# Sequence changes in a minibinder against an ANTAR domain-containing protein

The target is an ANTAR domain-containing protein from Alphaproteobacteria.

Target sequence: MSDRHELGRRMAEQLYAAERAVDLAVAEVSDLAAMMTRGRMEHGIAAVVGQEALERVVECSGVLTRARRALVDGHRQLARDARAMQIAWTALGGPGETKPAEDGPRVGAVGRLRQVA

Starting binder: SDDDDEARIVAFVILVQQKIRQAKENGASPETIEKIMGETFSRFLRDSSPSATGAAAAVVAVLRRELEKEKKK

The predicted pose of the binder on its target:
């Protein structure tokens, strides 16, 4: 009984920290992209210069935003599982509390995370 | 593949933060925590695409900045 609540609390802390780090990382990559484009313009540098580097930076943003979606989906599924086991939902909240959108079991991002090898 | 990159980044973010948390609980110095982050990132690089590497680097940069803020109070 108390072991389930402690597990839920630790998992919620981990998810919150991961979501925060990814959000901040998206912000960092976005700032970099802005610096690259504004910096080029401010220094009168031709538009073709640095195009490939900009593409790589935007691609990194793509990976981060997809990871963010996976975390959000996993968070939702974990909240559903916790409710089914009568674990307090607030212990599983992330940045800005989320309301469960749907009920029912799903093979979601949590299952995908366990398959990373 | 894109699915592999996504999952690898999620795993990396969780792992590196867990290692940092454990190190702090053990009283590790900021210097030791920096080393742990670097080692975790280096291991991640060996099997990662360029896009996943860039994403992980951004995460490390964020975590390093957070650590700096903790030092200054």
């Amino acid at each position: 009984m108390s072991d389930r609540h402690e597990l839920g609390r630790r998992m919620a802390e981990q998810l919150y920290a991961a979501e925060r780090a990814v959000d901040l990382a998206v912000a960092e990559v976005s700032d970099l992209a802005a610096m690259m484009t504004r910096g080029r313009m401010e220094h009168g540098i031709a538009a073709v210069v640095g195009q490939e580097a900009l593409e790589r930076v935007v691609e990194c943003s793509g990976v981060l935003t997809r990871a963010r979606r996976a975390l959000v989906d996993g968070h939702r599924q974990l909240a559903r599982d916790a409710r089914a086991m009568q674990i307090a939902w607030t212990a599983l909240g992330g940045p800005g509390e989320t309301k469960p959108a749907e009920d029912g079991p799903r093979v979601g991002a949590v299952g995908r995370l366990r398959q990373v090898a | 593949s894109d699915d592999d990159d996504e999952a690898r980044i999620v795993a990396f973010v969780i792992l590196v933060q867990q290692k940092i948390r454990q190190a702090k609980e053990n009283g590790a110095s900021p210097e030791t925590i920096e080393k742990i982050m670097g080692e975790t990132f280096s291991r991640f690089l060996r099997d990662s695409s360029p896009s996943a590497t860039g994403a992980a680097a951004a995460v490390v940069a964020v975590l390093r900045r957070e650590l700096e803020k903790e030092k200054k109070k």

All complexes described here are computer models, and every binding outcome is a prediction drawn from them.

1. E6->D/Q17->E/R65->M/E66->K made the modelled interaction much weaker. In the parent sequence, binder E6, R65 and E66 formed salt bridges with target R69, E28 and R20, while Q17 hydrogen-bonded to the backbone of target A17 and A18. The mutant had no reliable placement, though putting lysine opposite an arginine was one plausible cost.

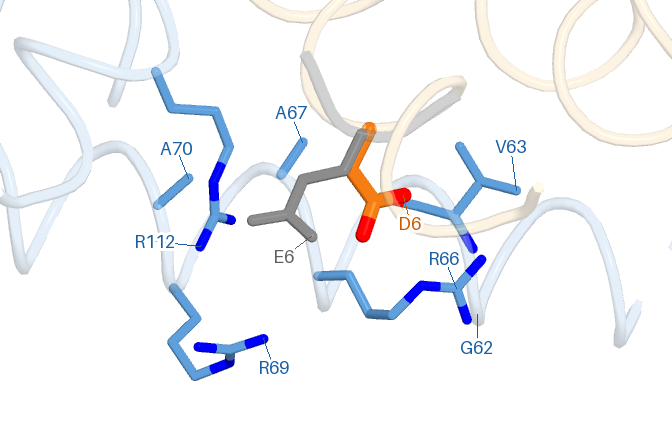
E6->D overlaid on the parent's pose near target R66, R69 and A70, with the old side chain gray, the new one orange and target residues blue. The close-ups each come from a single predicted structure, whose polar contacts are dashed; only those that persist from model to model count as bonds in the text.

2. I9->L/I14->L/Q17->D left predicted binding about the same. In the binder's first helix, L9 added target L64 to its contacts with V63 and A67, and L14 packed against target Q14. The shorter D17 kept the backbone bond to target A18 but not A17, and binder R21 lost its bond to Q14. Gains and losses may have cancelled.

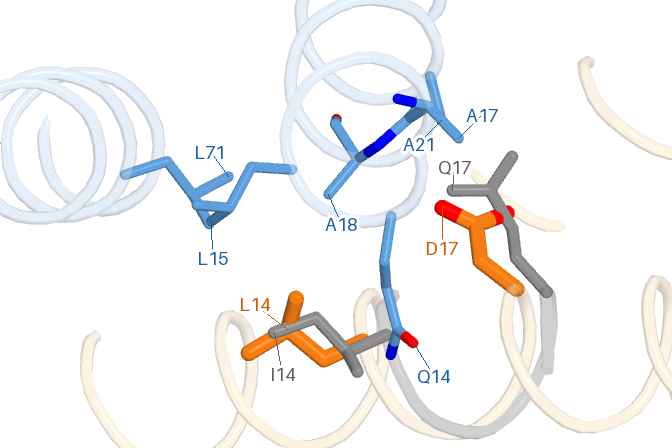
Q17->D and I14->L beside target Q14, A17 and A18.

3. E6->F/A7->L/V10->T gave a far poorer predicted binder. The model could not settle on a pose. Phenylalanine removed the charge that had paired with target R69, and threonine put a hydroxyl where V10 had rested on the nonpolar target A67, so either might have contributed.

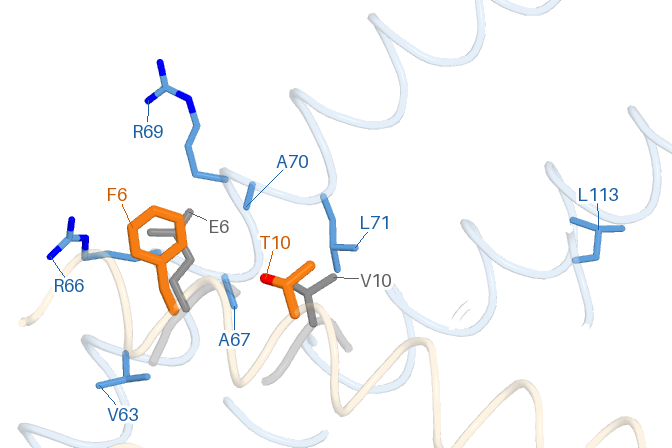
E6->F and V10->T near target R66, A67 and A70.

4. With E6->Q/A11->Y/I14->W/R21->Q, the modelled interaction got weaker. Binder Q6 still lay against target R66 and A70 but lacked the R69 salt bridge. W14 packed on target Q14 and L15, while Y11 found no steady partner. Hydrogen bonds from binder position 21 to target Q14 and from binder Q17 to target A18 disappeared, and the extra packing apparently did not compensate.

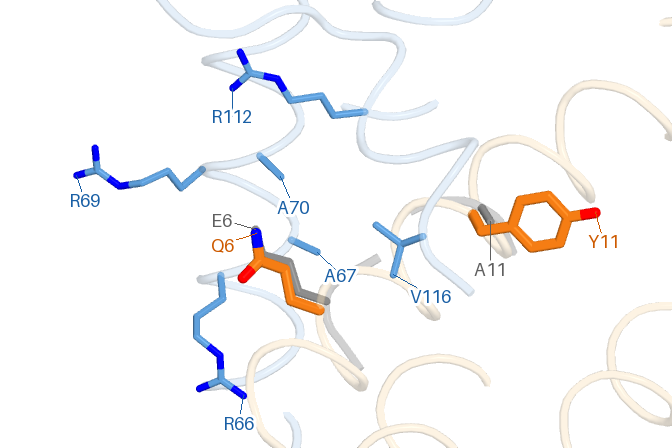
E6->Q and A11->Y with target R66, R69, R112 and V116.

5. E6->L/V13->I/Q17->G/V59->W weakened the modelled interaction sharply and left the pose uncertain. Glycine could not supply binder Q17's side-chain hydrogen bonds. The larger residues at 13 and 59 may also have crowded the target, where the valines had lain against A18 and V22, and just within reach of A25 and L64, respectively.

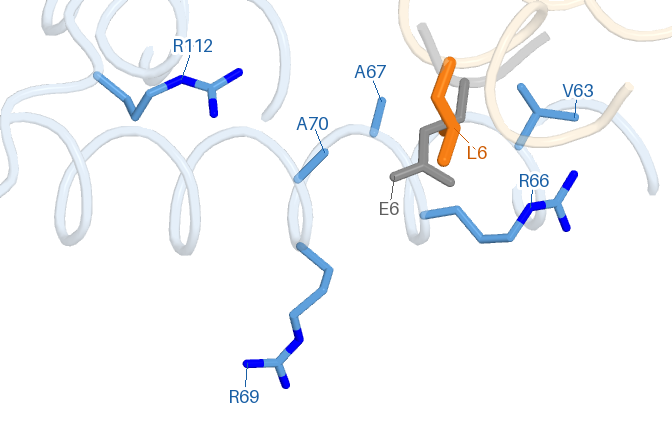
E6->L near target R66, R69 and A70.

6. Predicted binding also fell steeply with E6->W/I14->Q/S51->W. Large indole rings replaced binder residues that had made polar contacts with target R69 and E59. Crowding was a reasonable suspect, but there was no dependable structure to confirm it.

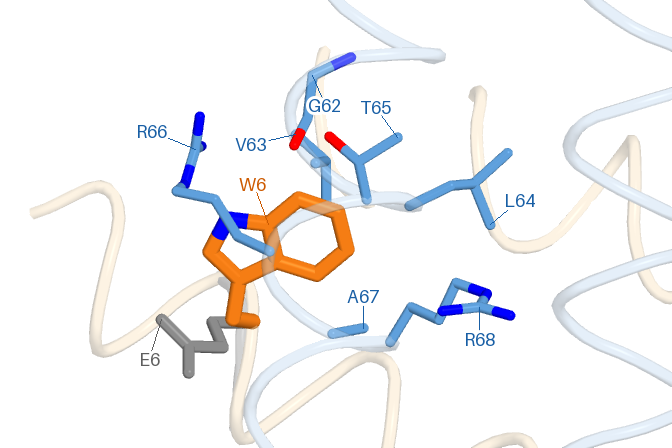
E6->W overlaid on the parent's pose near target V63, R66 and A67.

7. D3->E made no appreciable difference to the modelled interaction. Neither acid touched the target consistently from this spot near the binder's N-terminus, and the starting design remained the parent sequence.

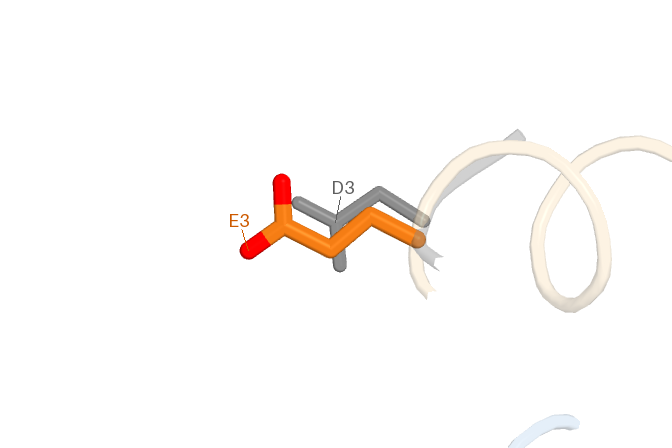
D3->E, with no target residue close enough to draw.

8. The E6->L/V13->A/Q17->R/V62->W mutant was a much poorer predicted binder, with no trustworthy pose. Alanine offered less surface to target A18 and V22, and arginine altered the group that had bonded to the target backbone. In the binder's third helix, tryptophan replaced a compact valine lying on target L24 and A25.

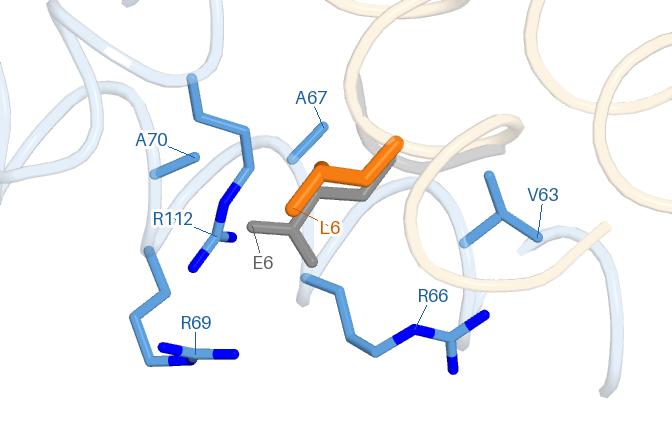
E6->L overlaid on the parent's pose near target R66, A67 and R69.

9. Q18->K alone weakened the modelled interaction. Both side chains only grazed target Q14. Binder I14 gained contact with target L71, but the neighbouring Q17 lost its bond to the backbone of target A18, suggesting an indirect cost.

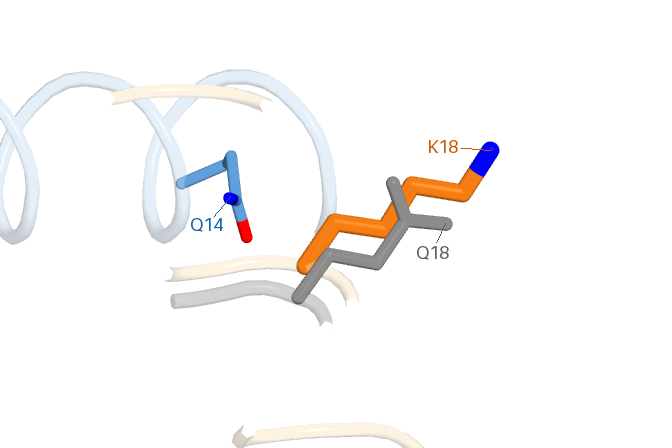
Q18->K beside target Q14.

10. S51->A strengthened the modelled interaction, and this mutant became the parent sequence. Serine in the binder's third helix had hydrogen-bonded to target E59, whereas alanine simply packed against it. An exposed hydrogen bond competes with water and may have been worth little, while alanine suits a helix better than serine does.

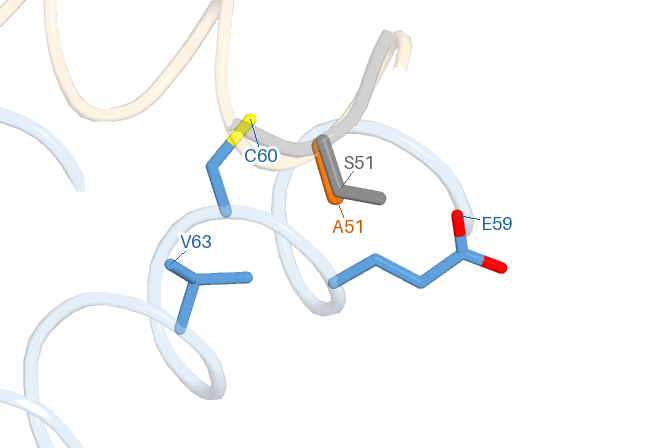
S51->A beside target E59, C60 and V63.

11. D5->S/A58->F/L63->K/R65->Q produced a far poorer predicted binder that could not be placed with confidence. Binder D5 had packed on target V63, and L63 had brushed target A21. Likelier problems were the loss of R65's salt bridge to target E28 and a phenyl ring where the small A58 had met target A25.

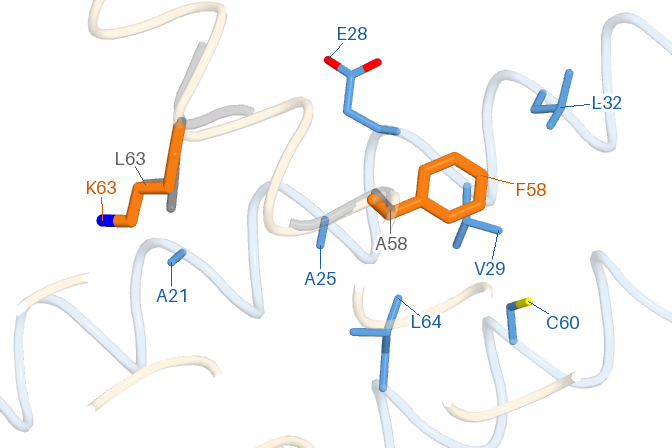
A58->F and L63->K near target A21, A25 and V29.

12. D2->P/A7->D/A11->G yielded a better predicted binder and was carried forward. Binder D2 had by now only a marginal contact with target R66, and P2 had no steady one. D7 gained a backbone hydrogen bond to target R112, which G11 also approached, perhaps because glycine left more room. Binder Q17 picked up a bond to target Q14, while I14 lost its backbone bond there and V13 left target V22. No single change could be credited.

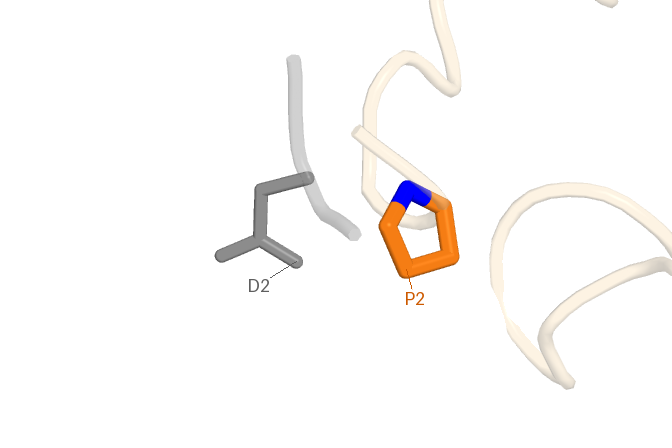
D2->P, with the old binder overlaid on the new pose and no target residue close enough to draw.

13. After R64->I, the modelled interaction was weaker. Neither side chain steadily contacted the target, so the effect was presumably indirect. Binder V13 and I14 regained their earlier contacts, but E6 lost a salt bridge it had been making with target R66, and Q17 lost its bond to target Q14.

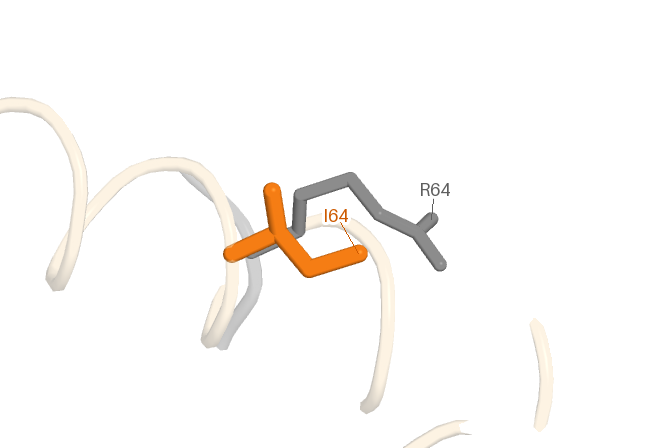
R64->I, with no target residue near enough to show.

14. E6->L/R21->M/R65->Q/E66->R greatly weakened the modelled interaction. These changes removed the binder groups that had paired with target R66, Q14, E28 and R20, and set a positive charge opposite R20. With no reliable pose, their separate costs stayed unknown.

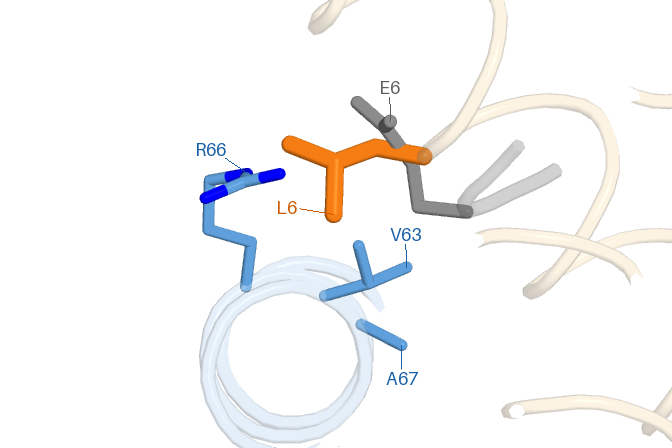
E6->L near target V63, R66 and A67.

15. D7->Y/I9->R/V10->Y/R65->Y was a much poorer predicted binder, and its placement was unresolved. Binder I9 had lain on target V63 and A67, a nonpolar patch ill suited to arginine. V10 had nestled among target A67, L71, A109 and R112, where tyrosine was probably too large. The charge facing target E28 was removed too.

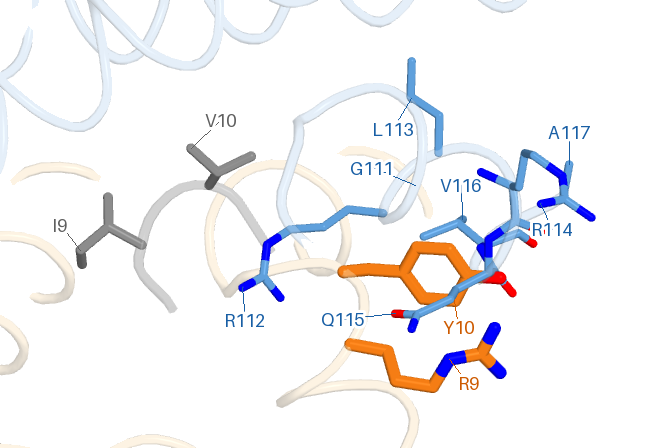
V10->Y and I9->R overlaid on the parent's pose near target R112, L113 and V116.

16. With E6->A/I9->L/Q18->K/A28->L, the modelled interaction grew stronger, giving a new parent sequence. Binder A6 still packed on target R66 without a salt bridge, and P2 joined it. L9 again reached target L64, while L28, in a binder loop, made no steady contact. K18 kept Q18's packing on target V116 and added a hydrogen bond to its backbone. Lysine had lacked that partner in mutant 9, which may explain the contrast, though the accompanying changes could also be responsible.

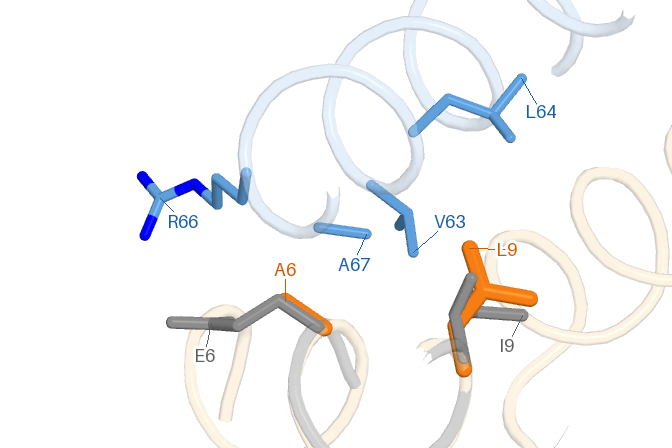
I9->L and E6->A beside target V63, L64, R66 and A67.

17. V62->W made the modelled interaction far weaker. Tryptophan kept contact with target L24 but lost A25. Binder A55 newly touched target C60, and Q17 lost its bond to target Q14, as though the bulky ring had shifted the binder.

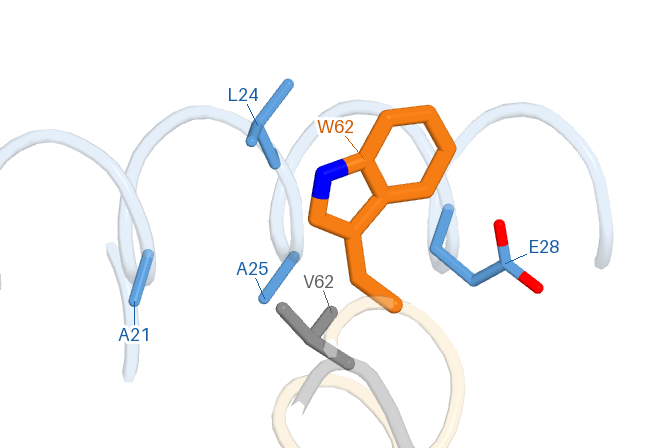
V62->W beside target L24, A25 and E28.

18. V62->T gave a poorer predicted binder. Threonine, about the size of valine but polar, likewise held target L24 and lost A25. Binder Q17 and R21 both let go of target Q14, and R21 came near the like-charged target R10. Together with the tryptophan result, this suggested that position 62 needed to be both compact and nonpolar.

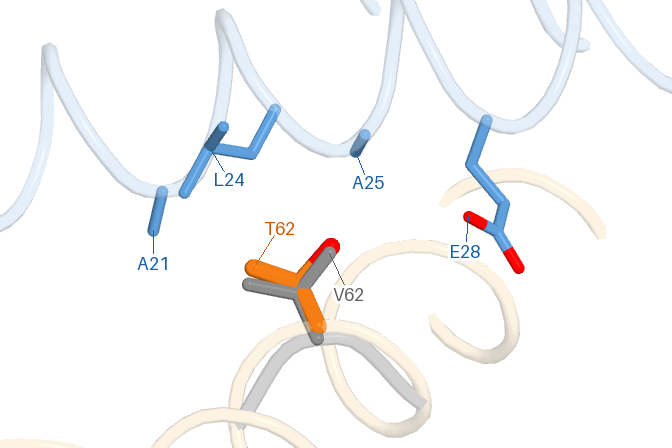
V62->T beside target L24, A25 and E28.

19. P2->A/A52->V/A58->S weakened the modelled interaction. Binder A2 added a backbone hydrogen bond to target R66, and V52 packed on target V63. However, the polar S58 only skimmed target A25 and V29, and binder Q17 and R21 again lost their bonds to target Q14, which may have outweighed the gains.

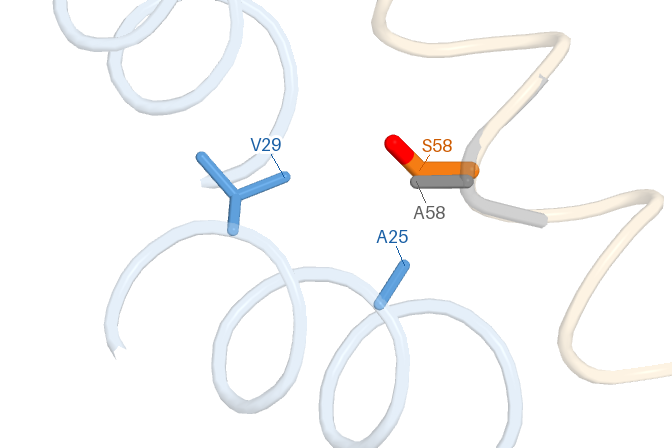
A58->S near target A25 and V29.

The best design was mutant 16, a far better predicted binder than the start, with a confidently modelled interface. It carried D2->P/E6->A/A7->D/I9->L/A11->G/Q18->K/A28->L/S51->A.

Final binder: SPDDDADRLVGFVILVQKKIRQAKENGLSPETIEKIMGETFSRFLRDSSPAATGAAAAVVAVLRRELEKEKKK

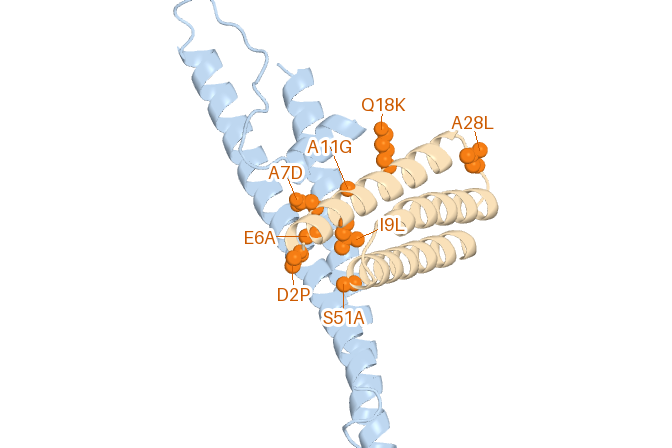
The final complex, with the target pale blue, the binder pale orange and side chains that differ from the start as orange spheres.

For this target, the predictions favor small to medium nonpolar side chains on the binder's first and third helices. Binder L9 and A55 covered target V63 and L64, V10 sat among A67, L71, A109 and R112, V13 met A18, and I14 reached L113 and V116. Binder A58 and V62 lay on target A25, with V62 also touching L24. Alanine served at binder position 51 and, among other changes, at 6.

Around this core, the predictions favor keeping the polar partners. Binder Q17 bonded to the backbone of target A17 and A18 and, along with R21, to target Q14, while K18 reached the backbone of target V116. Binder D7, R65 and E66 formed salt bridges with target R106, E28 and R20, although none of these was tested alone.

The models argue against a bulky or polar residue at binder position 62, and against changes that loosen Q17's hydrogen bonds, even from a distance. Large side chains at 6, 10, 51 and 58, and a positive charge at 66, also look unfavorable, but they were tried only alongside other changes.